The target is the bacterial large ribosomal subunit protein uL18, which associates with 5S ribosomal RNA. The site of interest combines the end of a helix, the turn after it and several neighbouring loops.

Target sequence: MSSKTLSSRKRVHRRIRKKISGTATRPRLSVYRSNKSIYAQLINDETATTLVAACLKEVEVSGSKIDQARAVGRALATKAMEAGITTVVFDRSGYIYHGRVKALAEGARGERKEDGTNELLQF

Starting nanobody sequence: QLQLVESGGGLVQAGGSLRLSCTASGSSNNMGWFRQGPGKEREFVAVINLDKSITYYVDSVKGRFTISRDNAKNTLYLQMNSLKSEDTAVYYCAAILISGGSIHSYWGKGTRVTVSS

Co-folded model of the target and the binder:
Amino acid sequence: MSSKTLSSRKRVHRRIRKKISGTATRPRLSVYRSNKSIYAQLINDETATTLVAACLKEVEVSGSKIDQARAVGRALATKAMEAGITTVVFDRSGYIYHGRVKALAEGARGERKEDGTNELLQF
Amino acid sequence: QLQLVESGGGLVQAGGSLRLSCTASGSSNNMGWFRQGPGKEREFVAVINLDKSITYYVDSVKGRFTISRDNAKNTLYLQMNSLKSEDTAVYYCAAILISGGSIHSYWGKGTRVTVSS
Repeated sequence: MSSKTLSSRKRVHRRIRKKISGTATRPRLSVYRSNKSIYAQLINDETATTLVAACLKEVEVSGSKIDQARAVGRALATKAMEAGITTVVFDRSGYIYHGRVKALAEGARGERKEDGTNELLQF
Repeated sequence: QLQLVESGGGLVQAGGSLRLSCTASGSSNNMGWFRQGPGKEREFVAVINLDKSITYYVDSVKGRFTISRDNAKNTLYLQMNSLKSEDTAVYYCAAILISGGSIHSYWGKGTRVTVSS
């Protein structure tokens, strides 16, 4: 693992953050990914506080890392909806949108409904 | 301070219907229903956003309960059909606010629903 990979992600994340800001009514869905784990949180950037979070140990899914990431996304979204949060701004946190990051986002949206809205979080 | 008053609870036979109402003293963004059964913790039932485009229900009530709102009257509704004994609970109306880094809810005093078998 090279320091250039970490530095590149931080540069991309800083650019994304410049254009994306979460508010109290549209918190920011932020993703963190490591080799062994993935987690997500909803952040109110006005106060720099976490409103909702989910991680791998909260889900009971056997399967690929993709399946696990999707389950974490769904767990986050379920907690958010049950707390009354319906709409967020997605922040891929400097990661490329594919693989586990994409799966987490898909899990957080849930199934697409016939009226064009998501089953869970809207973004 | 926002005040919420629930009404419409009562005793009903299994398979029957009830419609709960909640009148708020002012406007709010997301609103929802929660319930607390005998000896249980309060649990989520349903949520609806301001423009009514988004609703979400706990799995146990999906297809049987419908959340709606009348924003001109600041009133939230829960239509409960095909009631089961496990729906017996005190039902609470909630107005959901996110402020100061926390999720804040304004709650009513609740309305009791009893479903007899």

On the target, M81, E82 and A83 close the helix, G84, I85 and T86 follow it, and a loop near the C terminus supplies K113, T117, E119, L120 and Q122. Numbering is sequential along each chain, with no antibody scheme applied, and all substitutions are in the binder. Every structure and outcome here is computed, and none has been measured.

Binder N29, in CDR1, only grazes target T25. What is your verdict on N29T: a help, a hindrance or neither?

Result: A large predicted hindrance. The variant has no reliable pose. So faint a contact hardly explains this, though a branched threonine may disturb the loop's shape.

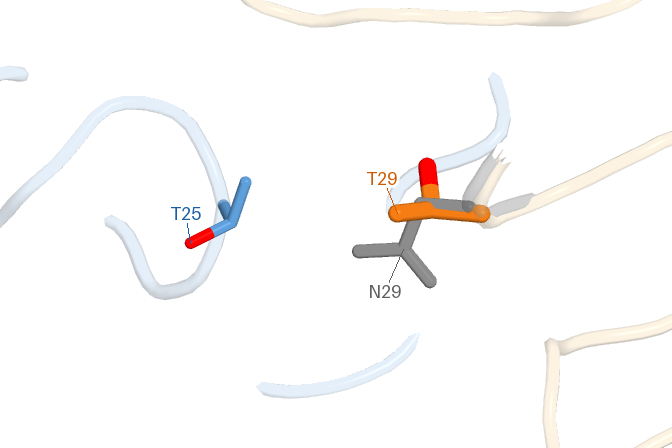
N29T beside target T25, with the old side chain gray, the new one orange and target residues blue. These views use one predicted model apiece and draw its polar contacts as dashes; the description keeps to bonds found in a majority of the models.

In CDR3, I98 rests against target P27, L51 and I85. In which direction does I98Y move binding?

Result: Downward, as predicted binding deteriorates. Tyrosine's placement is uncertain, but its larger, hydroxyl-tipped ring may fit this nonpolar patch less well.

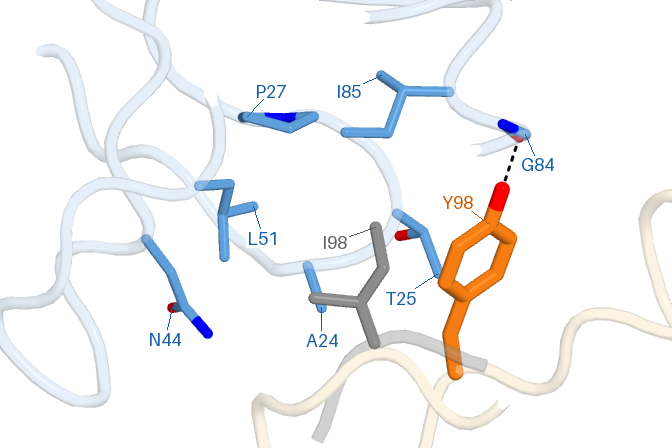
I98Y with target P27, L51 and I85.

Binder N30 hydrogen-bonds to the backbone of target G84, while S99 in CDR3 has no lasting contact. Does N30G/S99P bring stronger binding than the incumbent, the best design so far?

Result: No, predicted binding weakens. No dependable pose emerges. Glycine lacks a side chain for the hydrogen bond and proline restricts the backbone, so either could be responsible.

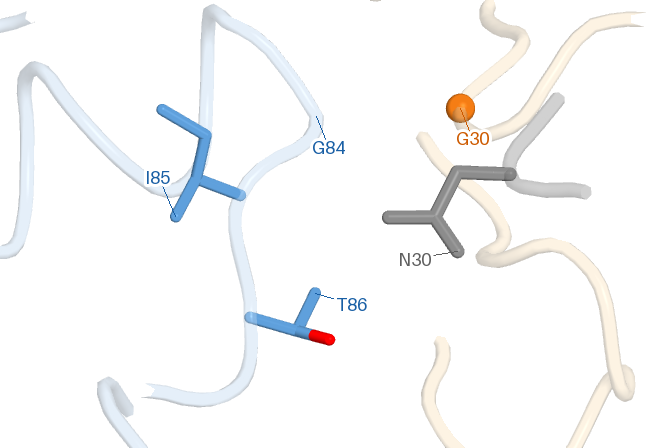
N30G with target G84, I85 and T86.

In the CDR2 region, S53 brushes target T117 and T55 brushes target K113. Does S53Q/T55L lose affinity?

Result: Yes, much of the predicted affinity is lost. The complex is poorly defined, and the light original contacts do not explain why.

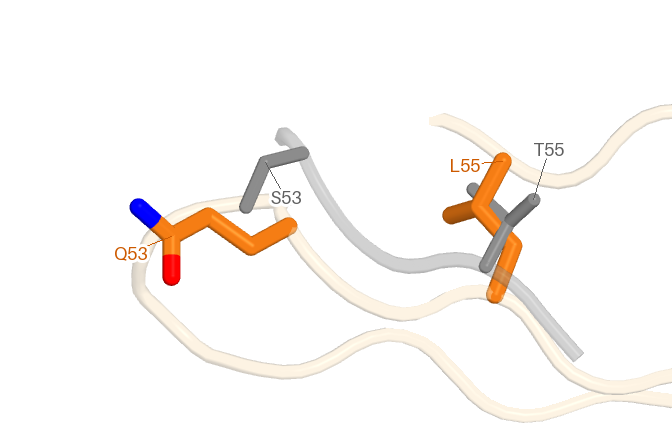
S53Q/T55L, with no target residue near enough to draw.

N30I/T55M puts nonpolar side chains where the binder hydrogen-bonds to target G84 and skims target K113. How would you characterise the outcome?

Result: Severely impaired binding is predicted. The pose is unreliable. Isoleucine cannot replace the amide's hydrogen bond, although methionine may share the blame.

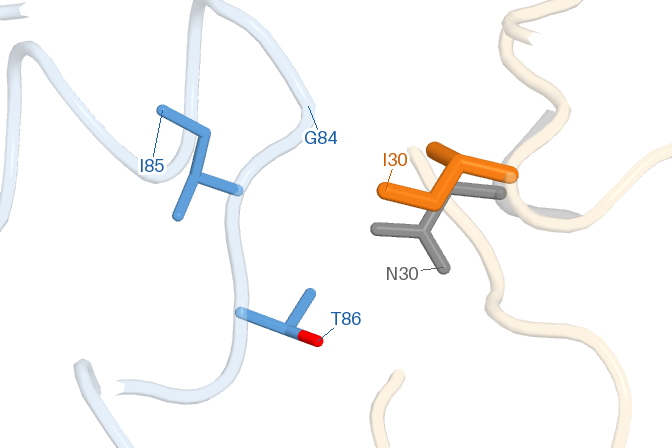
N30I laid onto the earlier design's pose, with target G84, I85 and T86.

Binder Y56 lies against target M81 and L120, next to T55 and its slight contact with target K113. Is T55W/Y56L a help, a hindrance or neither?

Result: A major hindrance to modelled binding. No convincing arrangement is found. Leucine may cover those nonpolar side chains less well than a flat ring, or tryptophan may be too bulky.

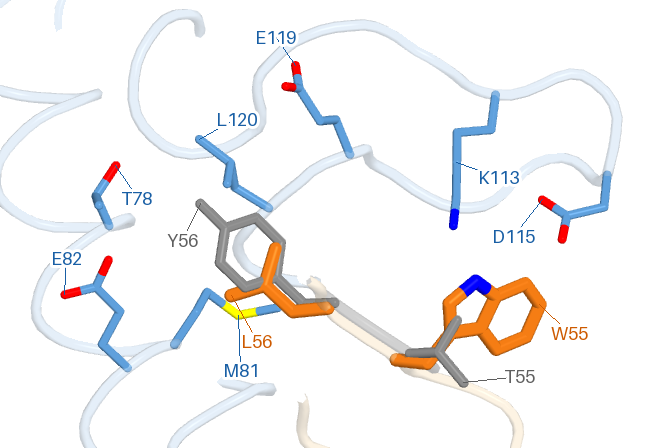
T55W/Y56L laid onto the earlier design's pose, with target M81, K113 and L120.

Binder V47, just before CDR2, lightly meets target M81 and G84, the latter being N30's hydrogen-bond partner. Which way does binding go with N30E/V47S?

Result: Steeply downward in the prediction. The new contacts are uncertain. Charged glutamate cannot donate a hydrogen bond as asparagine can, and serine removes nonpolar surface, so both are plausible causes.

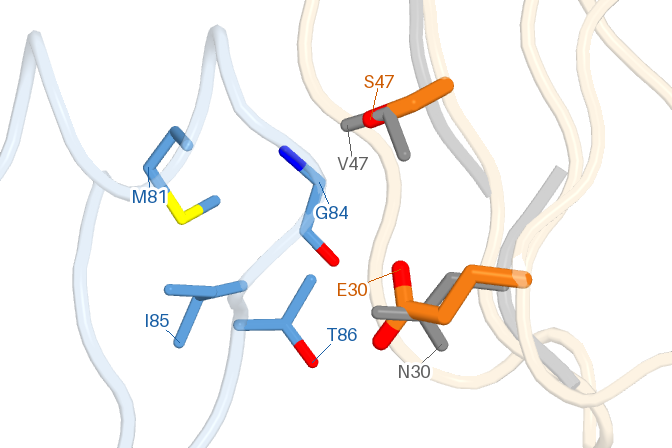
N30E/V47S laid onto the earlier design's pose, with target M81, G84, I85 and T86.

In CDR2, I54 nestles among target T86, T117 and Q122, while T55 grazes target K113. Does I54H/T55R bind more strongly than the incumbent?

Result: No, computed binding is far weaker. The variant lacks a settled pose. Losing isoleucine's compact fit may matter, but its effect cannot be separated from the arginine's.

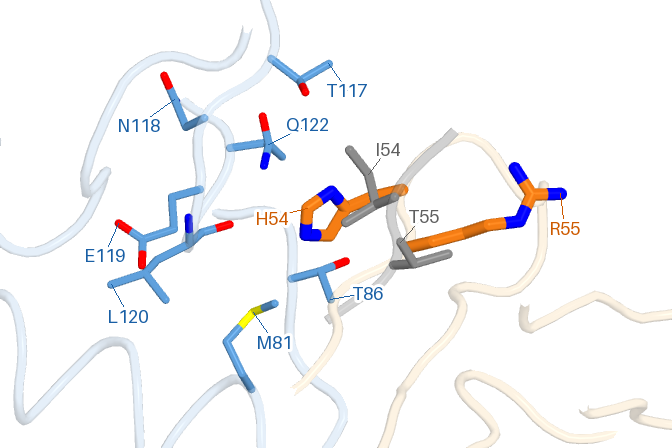
I54H/T55R with target T86, T117, E119 and Q122.

I54R changes only the isoleucine that meets target T86, T117 and Q122. Does this variant lose affinity?

Result: Yes, a large loss is predicted. There is no trustworthy pose, and this time position 54 alone is responsible. A long, charged side chain probably suits a space between threonines poorly.

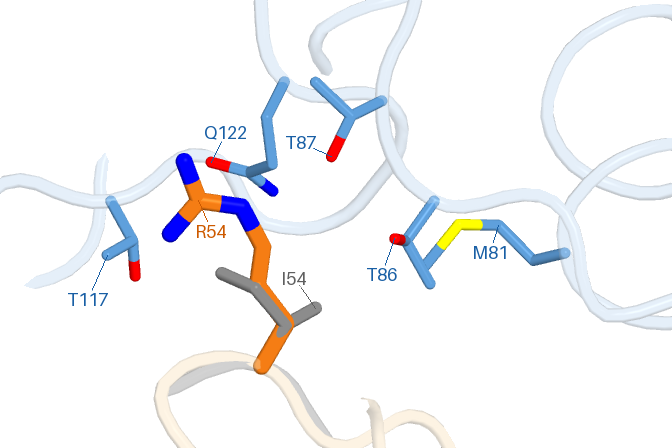
I54R laid onto the earlier design's pose, with target T86, T117 and Q122.

N30G/I54R combines that substitution beside target T86 with removal of the side chain bonded to target G84. How would you describe its binding?

Result: Greatly impaired, by prediction. The pose is again uncertain. I54R is already damaging alone, and glycine offers no rescue.

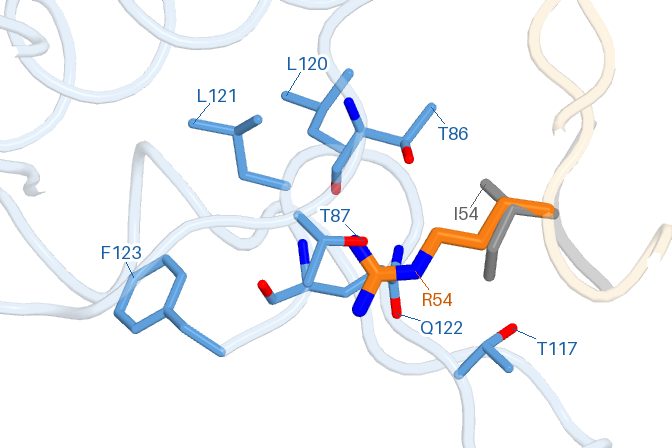
I54R laid onto the earlier design's pose, with target T86, T117, L120 and Q122.

Near the start of CDR3, I96 presses on target G84. What is your verdict on I96V, one carbon smaller: help, hindrance or neither?

Result: A large hindrance to predicted binding. The binder cannot be placed with confidence. Because glycine offers no side chain to meet it, valine may fall short of the target's backbone.

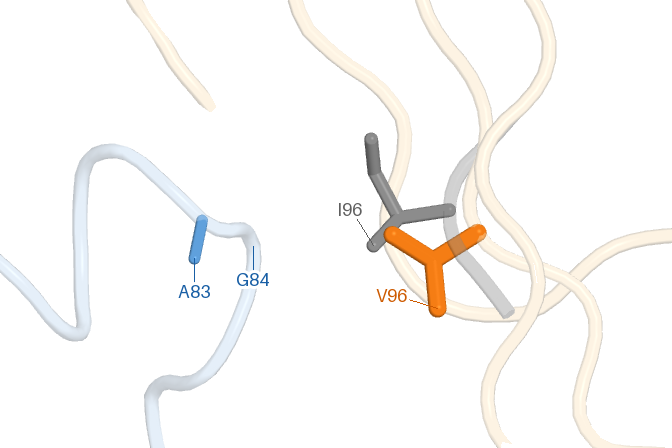
I96V with target A83 and G84.

Neither K52 in CDR2 nor S105 in CDR3 touches the target consistently. In which direction does K52S/S105Y shift binding?

Result: Upward, as predicted binding improves, and this variant becomes the incumbent. S52 makes no steady contact, while Y105 just reaches target E82 and A83. Binder I96 and I103 now meet target A83, and N30 settles against target G84. Meanwhile I54 loses target T117 and Q122, and I96 loses target G84. A closer fit around the helix end may explain the gain, though neither substitution is isolated.

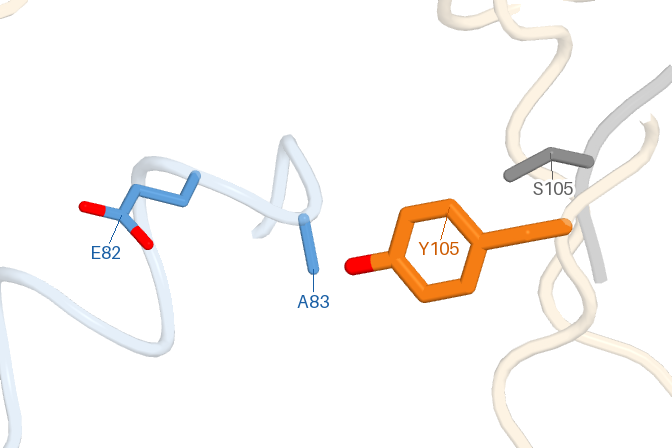
S105Y with target E82 and A83.

S52N/Y105R replaces both the uninvolved serine and the tyrosine brushing target E82 and A83. Does it bind more strongly than the new incumbent?

Result: Yes, stronger binding is predicted, and both substitutions carry forward. N52 has no lasting contact, and R105 only grazes the same target pair. Binder I54 regains target T117 and Q122, and framework K62 forms a salt bridge with target E119, while N30 and I96 give up their packing against target G84 and A83, respectively. Positive charge near the acidic helix end may help, but N52 could also contribute.

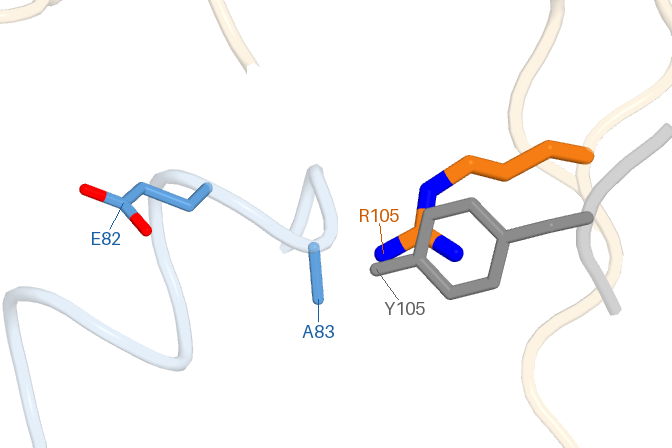
Y105R with target E82 and A83.

T55F/Y56W enlarges both the threonine skimming target K113 and the tyrosine covering target M81 and L120. Is affinity lost?

Result: Yes, predicted affinity falls sharply. No reliable complex emerges. Tryptophan may overfill the tyrosine's place, or the binder's strand may depend on threonine at 55.

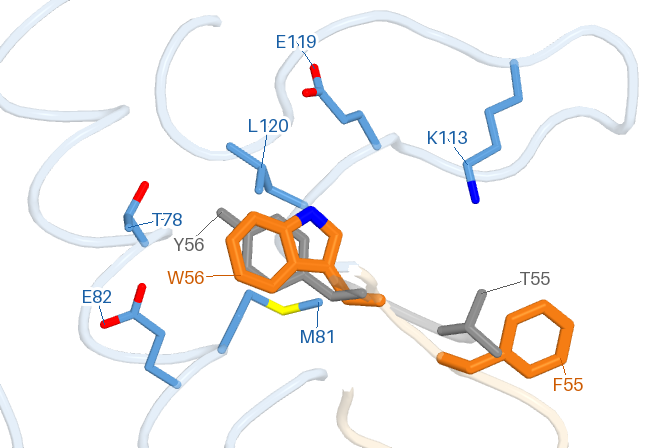
T55F/Y56W with target M81, K113 and L120.

Binder V47 lightly touches target M81 and G84, as R105 does target E82 and A83. How would you characterise V47F/R105Y?

Result: Heavily impaired binding is expected. The pose is uncertain. Tyrosine at 105 is tolerated in an earlier incumbent, so crowding by F47 is the likelier cause, though losing arginine may add to it.

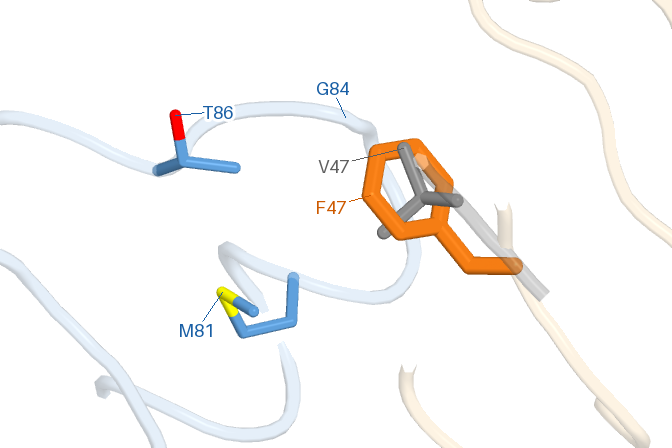
V47F with target M81, G84 and T86.

In the incumbent's CDR3, I103 sits against target L51 and I85. Is I103F a help, a hindrance or neither?

Result: A predicted help, making this variant the incumbent. F103 lies against target A24, G84 and I85. Binder V47 now presses on target M81 and R105 hydrogen-bonds to the backbone of target E82, while I96 no longer rests on target G84. The broad ring probably spans the turn and the adjacent loop better than isoleucine does.

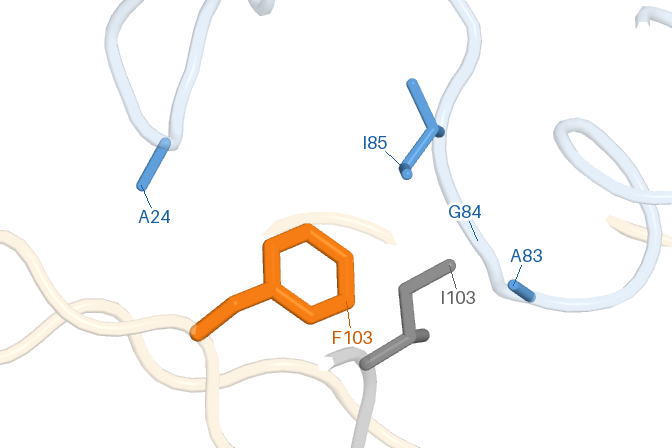
I103F, with the old binder laid onto the new pose, beside target A24, A83, G84 and I85.

The best design overall is K52N/I103F/S105R relative to the start. Its predicted binding is far better, and its interface is modelled with confidence.

Final sequence: QLQLVESGGGLVQAGGSLRLSCTASGSSNNMGWFRQGPGKEREFVAVINLDNSITYYVDSVKGRFTISRDNAKNTLYLQMNSLKSEDTAVYYCAAILISGGSFHRYWGKGTRVTVSS

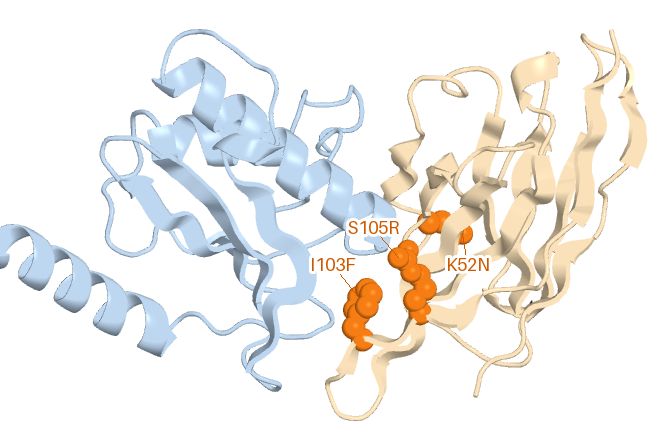
The whole final complex, with the target pale blue, the binder pale orange and the side chains that differ from the start as orange spheres.

What, then, does this target want? The predictions favor a binder that wraps the helix end and its turn. Hydrogen-bond donors suit the backbone there, with binder N30 reaching target G84 and R105 reaching target E82. Nonpolar side chains surround them: an aromatic ring at 103 over target A24, G84 and I85, isoleucine at 98 beside target A24 and T25, F44 against target E82, and a small valine at 47 against target M81. Alongside, compact I54 fits among target T86, T117 and Q122, and the ring of Y56 covers target M81 and L120. Binder T55 and G101 add hydrogen bonds from their backbones to target K113 and N44, respectively.

The predictions disfavor arginine at 54, tyrosine at 98, and even the modest N29T and I96V. Every variant altering 30, 47, 55 or 56 also fares worse, though always with a second substitution, so the case for keeping each is less direct. The favored approach preserves these residues and adds contact from the far end of CDR3.